# Fitting a nanobody to an addiction module antidote protein

The starting design is a 120-residue nanobody that sits against the N-terminal loop and neighbouring helices of its target, an addiction module antidote protein.

Target sequence: MTNVKTSRFDVAEYLTDETLINAYLNEALSDGSPSDFIQALNDVARAKGMNELAEKTGIRRESLYKTLQSEKPRFDTMLKIIDGMGLQVTLTPKASHEPLAEA

Starting nanobody: EVQLVESGGGLVQPGRSLTLSCAASGFTFSMYQSGWYRQAPGKQRELVAAILGVVTGYIDSVRGRFTISRDNAKNSIYLQMNSLRPEDTALYYCAREKDDSSSPEVEEYWGQGTQVTVSS

The predicted pose of the binder on its target:
């Protein structure tokens, strides 16, 4: 395979809307691996700016960078980062594996 | 193994529309960055449109005319090309980035391409 030097798509440049950011992160959670979610969170952090996120979270910029590039970041740090982005984590029960739900 | 098969190219007159399709096999959808590239004769391959999750992006020359979309049930991406111009003539490739996003090397899986020719 050859390395092709072309314009690269950088998703962070398009993550400017809070509704889109929320959809992007939730799709990574539902359809991706844990690594996909960490990468998606890194993409959002780059879109919002590491300096601004560091101020909102109280986490040093270097620590944010290392956390978001880690394969196994601390969960408490991930929650702080999500909170600093203006988001909250909500857990929803999974649907039953068999019965149909009627409205 | 990952395979990408493009279809839908052809010869059309300026102002007409085409829809390109790219069917993927050998992987399950999992937040892979995918897109359409094109290569005109004597030119470098250039990104046209990309999709990652719900996020889409386009180069300026096609914005407003081309639309990329994904159908997870068919494991396919599409490029709707409207208001085609002679300068859109190129071999169009479907591509997907490698699944290791931590890699510094940008390698992609490529299809064989489908020719789009816009000529009066």
């Amino acid at each position: 395979m050859t390395n092709v030097k072309t314009s690269r798509f950088d998703v962070a440049e398009y993550l400017t809307d809070e509704t889109l950011i929320n959809a992007y992160l939730n799709e990574a959670l539902s359809d991706g691996s844990p690594s996909d979610f960490i990468q998606a969170l890194n993409d959002v952090a780059r879109a919002k700016g590491m300096n601004e996120l560091a101020e909102k979270t109280g986490i040093r910029r270097e620590s944010l960078y290392k956390t978001l590039q880690s394969e196994k970041p601390r969960f408490d740090t991930m929650l702080k980062i999500i909170d600093g982005m203006g988001l909250q984590v909500t857990l929803t029960p999974k649907a039953s594996h068999e019965p149909l739900a009627e409205a | 193994e990952v395979q990408l098969v493009e279809s839908g190219g052809g010869l059309v007159q300026p102002g007409r529309s085409l829809t390109l399709s790219c069917a993927a096999s050998g992987f399950t959808f999992s937040m892979y960055q995918s897109g359409w590239y094109r290569q005109a004769p004597g030119k470098q391959r250039e990104l046209v449109a990309a999709i990652l999750g719900v996020v889409t992006g386009y180069i300026d020359s096609v914005r407003g005319r081309f639309t990329i979309s994904r159908d997870n049930a068919k494991n396919s991406i599409y490029l709707q090309m409207n208001s085609l111009r002679p300068e859109d003539t190129a071999l169009y490739y479907c591509a997907r980035e490698k699944d290791d996003s931590s890699s510094p090397e940008v390698e992609e899986y490529w299809g064989q391409g489908t020719q789009v020719t816009v000529s009066s």

Residues are numbered sequentially along each chain, without an antibody scheme. The binder's CDR2 loop lays Leu52, Val54 and Val55 on a hydrophobic patch that includes target Val11, Leu20 and Tyr24. Binder Gln33, Leu47 and Ala50 gather around target Phe9, while binder Arg70 forms a salt bridge with target Glu27.

Every structure and binding effect here is computed rather than measured. Each step edits the best binder so far, called the parent.

## Step 1: Ser101Val

Q: Ser101 in CDR3 has no steady contact with the target. What does valine do there?

A: The edit is predicted to be damaging. No reliable bound pose emerges, so contacts cannot explain why.

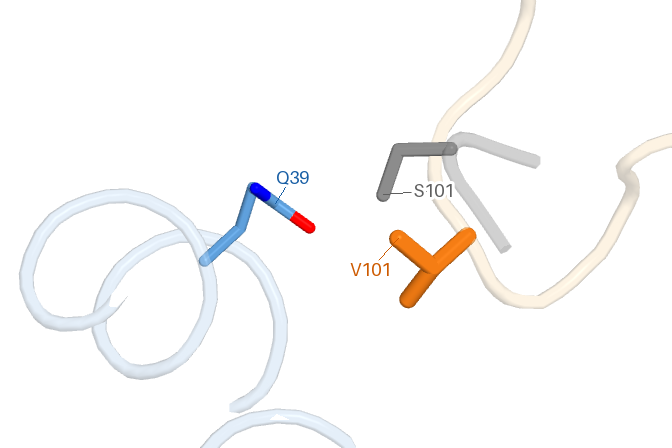
Ser101Val near target Gln39, with the old side chain gray, the new one orange and the target blue. Only one of the repeated predictions is pictured each time, with dashes for its possible hydrogen bonds; only those that persist from model to model count as bonds in the text.

## Step 2: Gln33Glu

Q: Gln33 in CDR1 rests against target Phe9 and hydrogen-bonds to its backbone. How does glutamate compare?

A: It is predicted to be tolerated, without a gain, so the parent stays. Glu33 loses the hydrogen bond but still touches Phe9, suggesting that this bond is dispensable here.

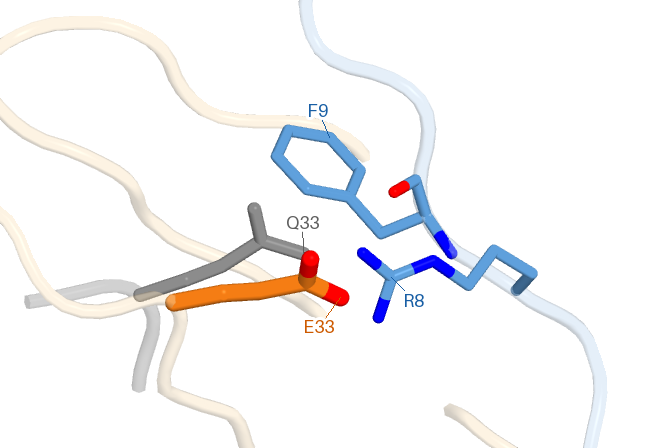
Gln33Glu beside target Arg8 and Phe9.

## Step 3: Ser30Phe

Q: Ser30 in CDR1 only grazes target Asp31. What if it becomes phenylalanine?

A: The prediction is neutral: the edit is tolerated but not kept. Phe30 reaches target Glu27, Asp31 and Gly32, an acidic surface that probably offers a hydrophobic ring little reward.

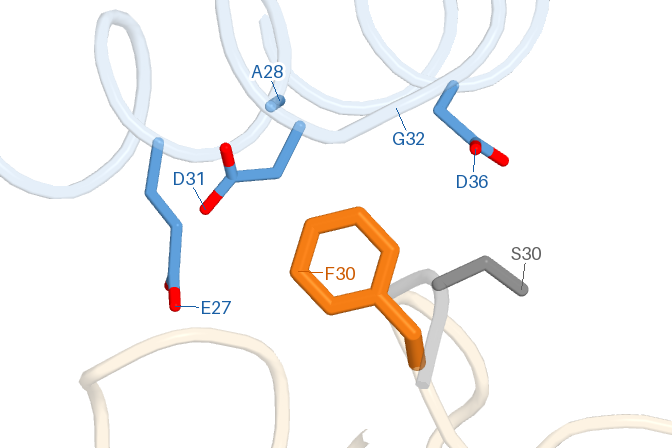
Ser30Phe with target Glu27, Asp31 and Gly32.

## Step 4: Gln33Met, Leu52Ile, Val55Phe

Q: Gln33 contacts target Phe9, Leu52 meets target Val11 and Tyr24, and Val55 nestles among target Val11, Tyr14, Leu15, Leu20 and Tyr24. What happens when all three change?

A: The combination is predicted to be severely damaging, with no dependable pose. Phenylalanine may overfill the space around Val55, though its effect is not isolated.

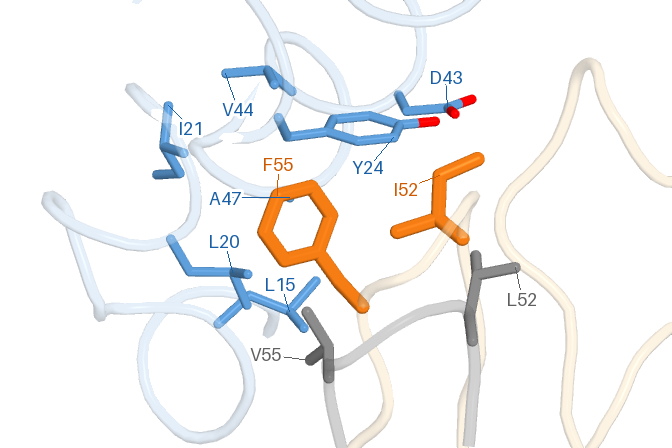
Val55Phe and Leu52Ile with target Leu15, Leu20 and Tyr24.

## Step 5: Val55Met, Val106Gln

Q: Val55 occupies the hydrophobic patch, and Val106 in CDR3 leans on target Arg8. How do longer, more flexible side chains fare?

A: Together they are predicted to be strongly damaging. The pose becomes uncertain. Either site may prefer valine's compact shape.

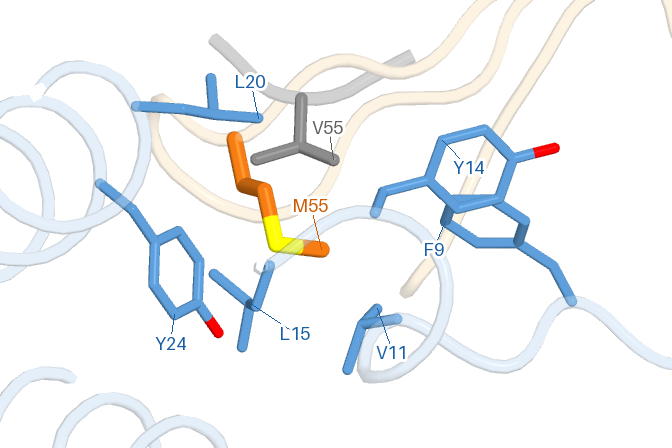
Val55Met among target Val11, Tyr14, Leu20 and Tyr24.

## Step 6: Phe29Leu, Tyr58His, Val106Trp

Q: Phe29 has no steady target partner, Tyr58 brushes target Tyr14, and Val106 touches target Arg8. What does this trio of edits do?

A: The predicted effect is highly damaging, and the binder cannot be placed reliably. Tryptophan could crowd the target loop, but the other edits may also contribute.

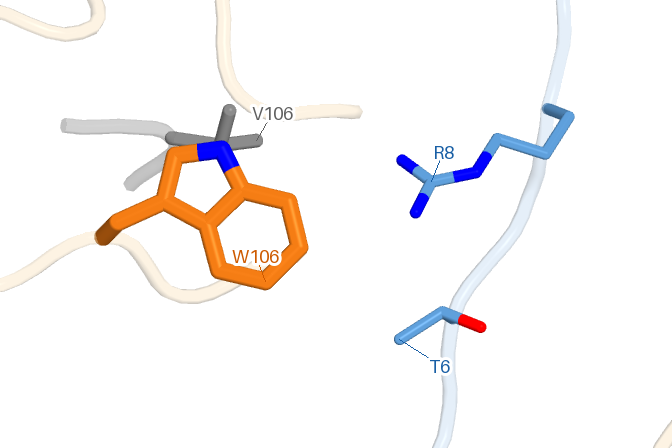
Val106Trp beside target Thr6 and Arg8.

## Step 7: Phe29Leu, Leu52Phe

Q: Phe29 makes no lasting target contact, while Leu52 lies against target Val11 and Tyr24. What if they trade side chains?

A: The swap is predicted to be severely damaging and yields no convincing pose. A ring at 52 may be too bulky, or Phe29 may support CDR1 from within.

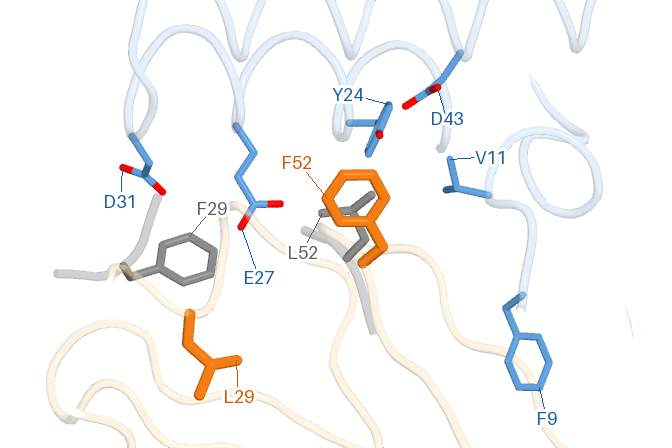
Leu52Phe and Phe29Leu with target Phe9, Val11 and Tyr24.

## Step 8: Tyr32Arg, Leu52Ile

Q: Tyr32 in CDR1 lacks a steady target contact, and Leu52 touches target Val11 and Tyr24. How do arginine and isoleucine compare?

A: The pair is predicted to be advantageous and gives a new parent. Arg32 forms a salt bridge with target Asp36, and Ile52 meets target Phe9 and Val11. Binder Gln33 gains contact with target Arg8 and a hydrogen bond to the target's Ser7 backbone, while binder Val55 reaches Phe9. Charge pairing and a closer fit may both help. Evidently Ile52, also present in step 4, can be accommodated.

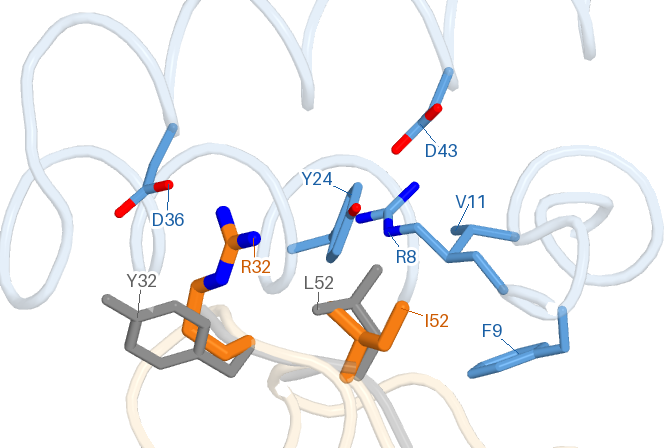
Leu52Ile and Tyr32Arg with target Phe9, Val11 and Asp36.

## Step 9: Met31Tyr

Q: Met31 in CDR1 lies among target Tyr24, Glu27, Ala28 and Asp36. What does tyrosine do in its place?

A: This single edit is predicted to be strongly damaging, leaving no trustworthy pose. Flexible methionine probably follows the helical surface in a way a rigid ring cannot.

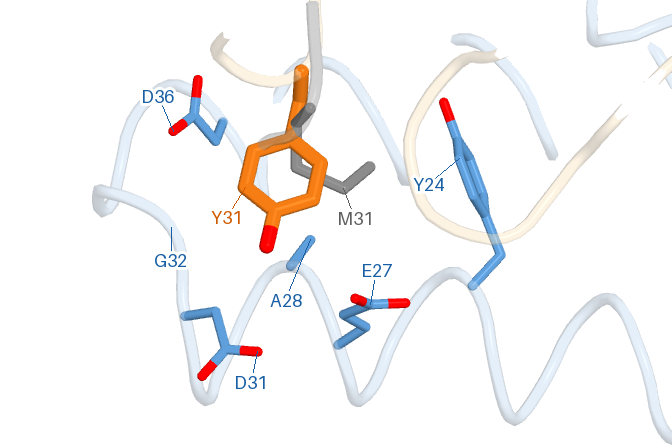
Met31Tyr with target Tyr24, Glu27, Ala28 and Asp36.

## Step 10: Gly53Tyr

Q: Gly53 in CDR2 just reaches target Glu27. What follows from putting tyrosine there?

A: The result is predicted to be severely damaging. Tyr53 contacts target Tyr24, Glu27 and Ala28, but the pose shifts and binder Met31 loses those same partners. The ring appears to compete for Met31's space.

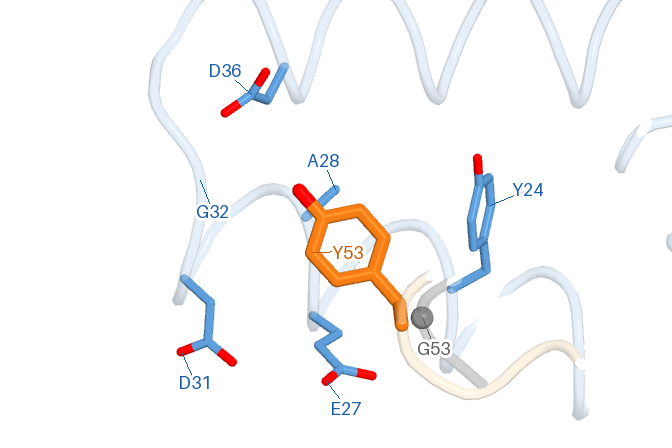
Gly53Tyr beside target Tyr24, Glu27 and Ala28.

## Step 11: Ala50Met, Gly53Ala, Glu108Leu

Q: Ala50 touches target Phe9, Gly53 skims target Glu27, and Glu108 in CDR3 rests on and hydrogen-bonds to target Thr6. How do more hydrophobic replacements fare?

A: Predicted to be advantageous as a set, all three pass into the parent. Met50 stays on Phe9, Ala53 meets target Tyr24 and Glu27, and Leu108 touches Thr6 without the hydrogen bond. Target Glu27 trades a hydrogen bond to binder Val54's backbone for one to binder Asn72, and binder Tyr37 and Val106 lose contact with target Thr6 and Ser7, respectively. Extra nonpolar packing may outweigh the losses, with alanine fitting where tyrosine intrudes, but no single edit can claim the credit.

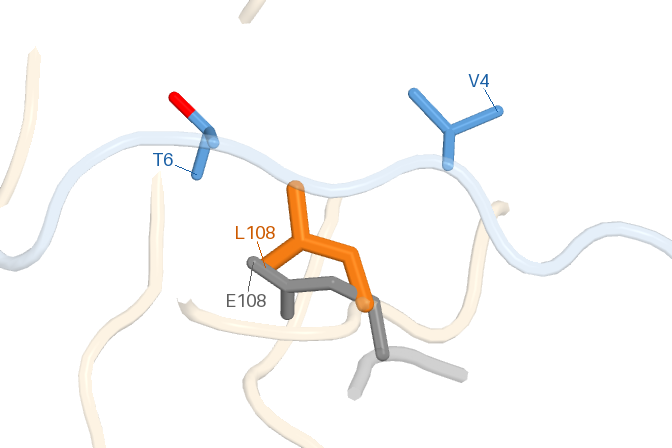
Glu108Leu beside target Val4 and Thr6.

## Step 12: Ser30Arg, Ser102Thr, Leu108Ile

Q: Ser30 now hydrogen-bonds to the backbone of target Asp31, Ser102 grazes target Arg8, and Leu108 rests on target Thr6. What do these edits bring?

A: They are predicted to be damaging overall. Arg30 only brushes target Asp31, Gly32 and Ser33, Thr102 has no steady partner, and Ile108 stays on Thr6. Binder Gln33 and Val55 also slip off target Arg8 and Phe9, respectively. Those losses and the missing hydrogen bond may explain the decline.

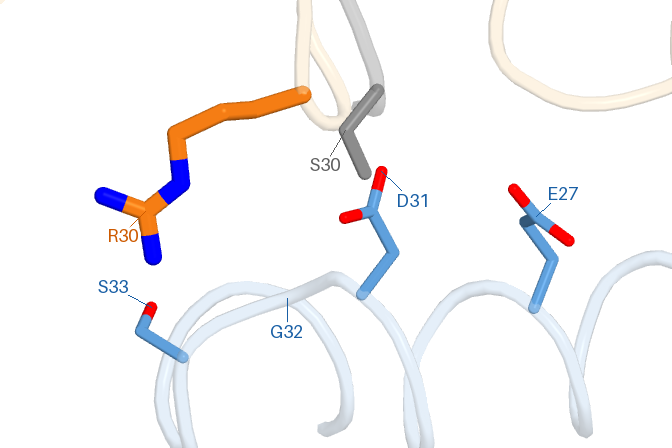
Ser30Arg near target Asp31, Gly32 and Ser33.

## Step 13: Thr28Ile, Glu105Val

Q: Thr28 has no steady target contact, while Glu105 in CDR3 forms a salt bridge with target Lys5. What if both become nonpolar?

A: The prediction is that this is damaging. Neither new residue holds on to the target. Binder Ser30 moves its hydrogen bond from target Asp31 to Glu27, and binder Ser101 gains a backbone hydrogen bond to target Arg8. The lost salt bridge is a plausible cause, though it is not tested alone.

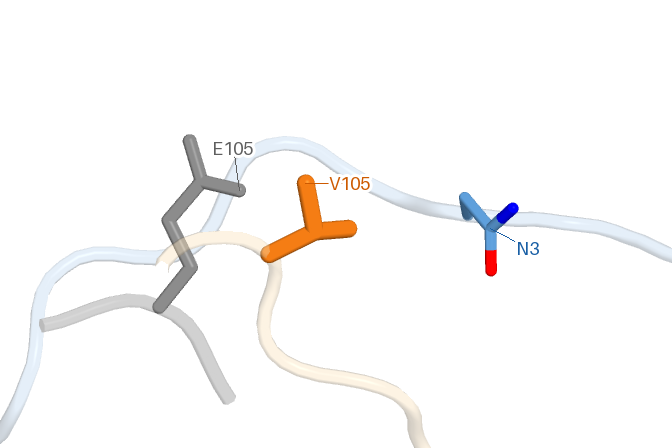
Glu105Val near target Asn3, with the old binder laid onto the new pose.

## Step 14: Gly57Lys

Q: Gly57 in CDR2 makes only glancing contact with target Phe9 and Tyr14. What does lysine change?

A: The edit is predicted to be advantageous and joins the parent. Lys57 lies against both aromatic residues, although binder Val55 gives up Phe9. Lysine's long hydrocarbon stem probably supplies packing that glycine cannot.

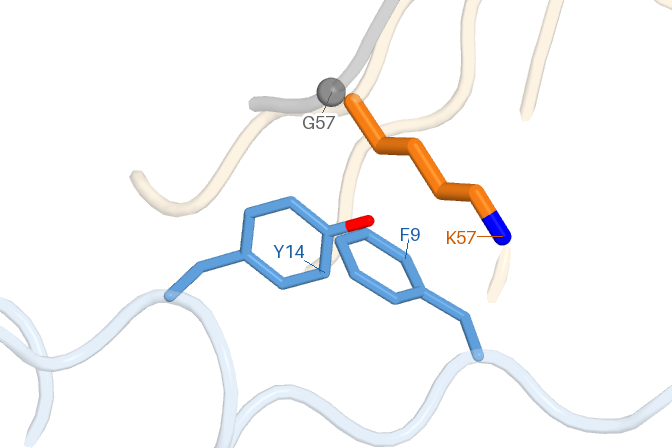
Gly57Lys with target Phe9 and Tyr14.

## Step 15: Ile52Val, Ser102Phe, Leu108Phe

Q: Ile52 contacts target Phe9 and Val11, Ser102 skims target Arg8, and Leu108 meets target Thr6. How do one smaller and two larger side chains fare?

A: This set is predicted to be damaging. Val52 and Phe108 retain those partners, but Phe102 finds no steady one. Binder Gln33 loses its hydrogen bond to target Ser7, and binder Val106 no longer rests on Thr6, suggesting a looser hold on the target loop.

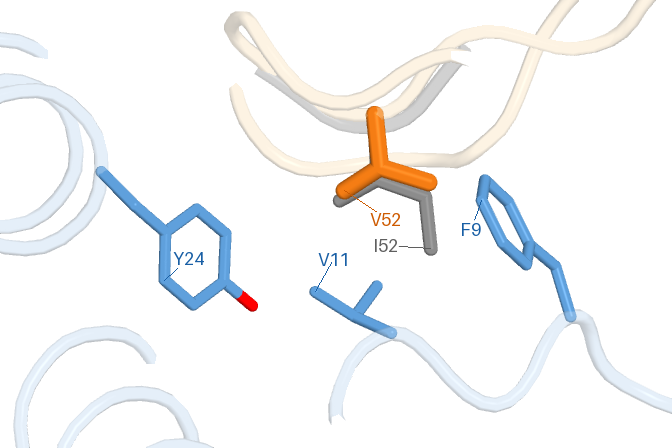
Ile52Val with target Phe9, Val11 and Tyr24.

## Step 16: Ile51Met, Val55Met

Q: Ile51 grazes target Phe9, and Val55 sits among target Val11, Tyr14, Leu20 and Tyr24. What do two methionines do?

A: The pair is predicted to be strongly damaging. Met51 still only grazes Phe9, while Met55 adds target Phe9 and Leu15. However, binder Lys57 loses both aromatic partners, and binder Arg70 loses a salt bridge with target Asp31. The longer residue at 55 may gain its contacts at its neighbours' expense.

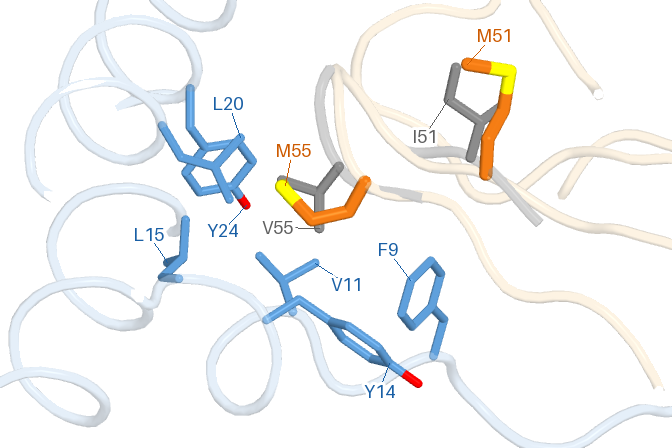
Val55Met and Ile51Met with target Phe9, Tyr14, Leu15 and Tyr24.

## What this target wants

The best design comes from step 14 and carries Tyr32Arg, Ala50Met, Leu52Ile, Gly53Ala, Gly57Lys and Glu108Leu. It is predicted to be far better than the start, with moderate confidence in its interface.

Final nanobody: EVQLVESGGGLVQPGRSLTLSCAASGFTFSMRQSGWYRQAPGKQRELVAMIIAVVTKYIDSVRGRFTISRDNAKNSIYLQMNSLRPEDTALYYCAREKDDSSSPEVELYWGQGTQVTVSS

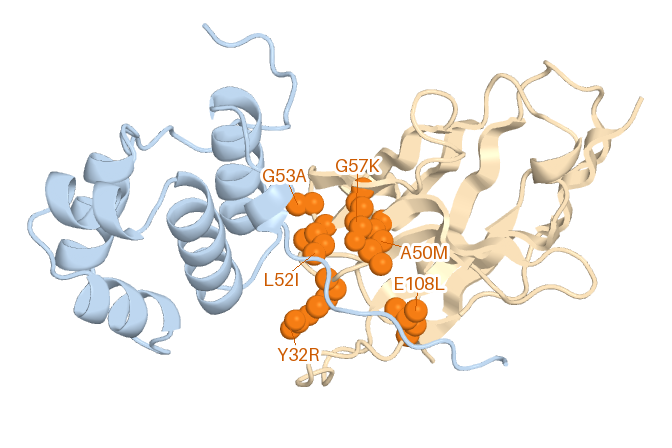
The final complex, with the target pale blue, the binder pale orange and side chains that differ from the start as orange spheres.

The predictions favor a closely fitted hydrophobic centre. Binder Met50, Ile52 and Lys57 surround target Phe9, while flexible Met31, small Ala53 and compact Val54 and Val55 cover the helical face around target Tyr24.

At the edges, they favor complementary polar groups. Binder Arg70 and Asn72 engage target Glu27, and binder Glu97 pairs with target Arg8. Arg32 is retained, although its salt bridge is not among the final contacts. Binder Gln33 and the CDR3 backbone hydrogen-bond to the target's N-terminal loop, supported by nonpolar Val106, Leu108 and Trp110.

The predictions argue against tyrosine at binder positions 31 or 53 and valine at 101. Less certainly, because the edits come in groups, they discourage enlarging Val55, placing a ring at 52, or replacing Phe29, Glu105 or Val106. A larger side chain seems most useful where it fills open space and leaves the main contacts in place.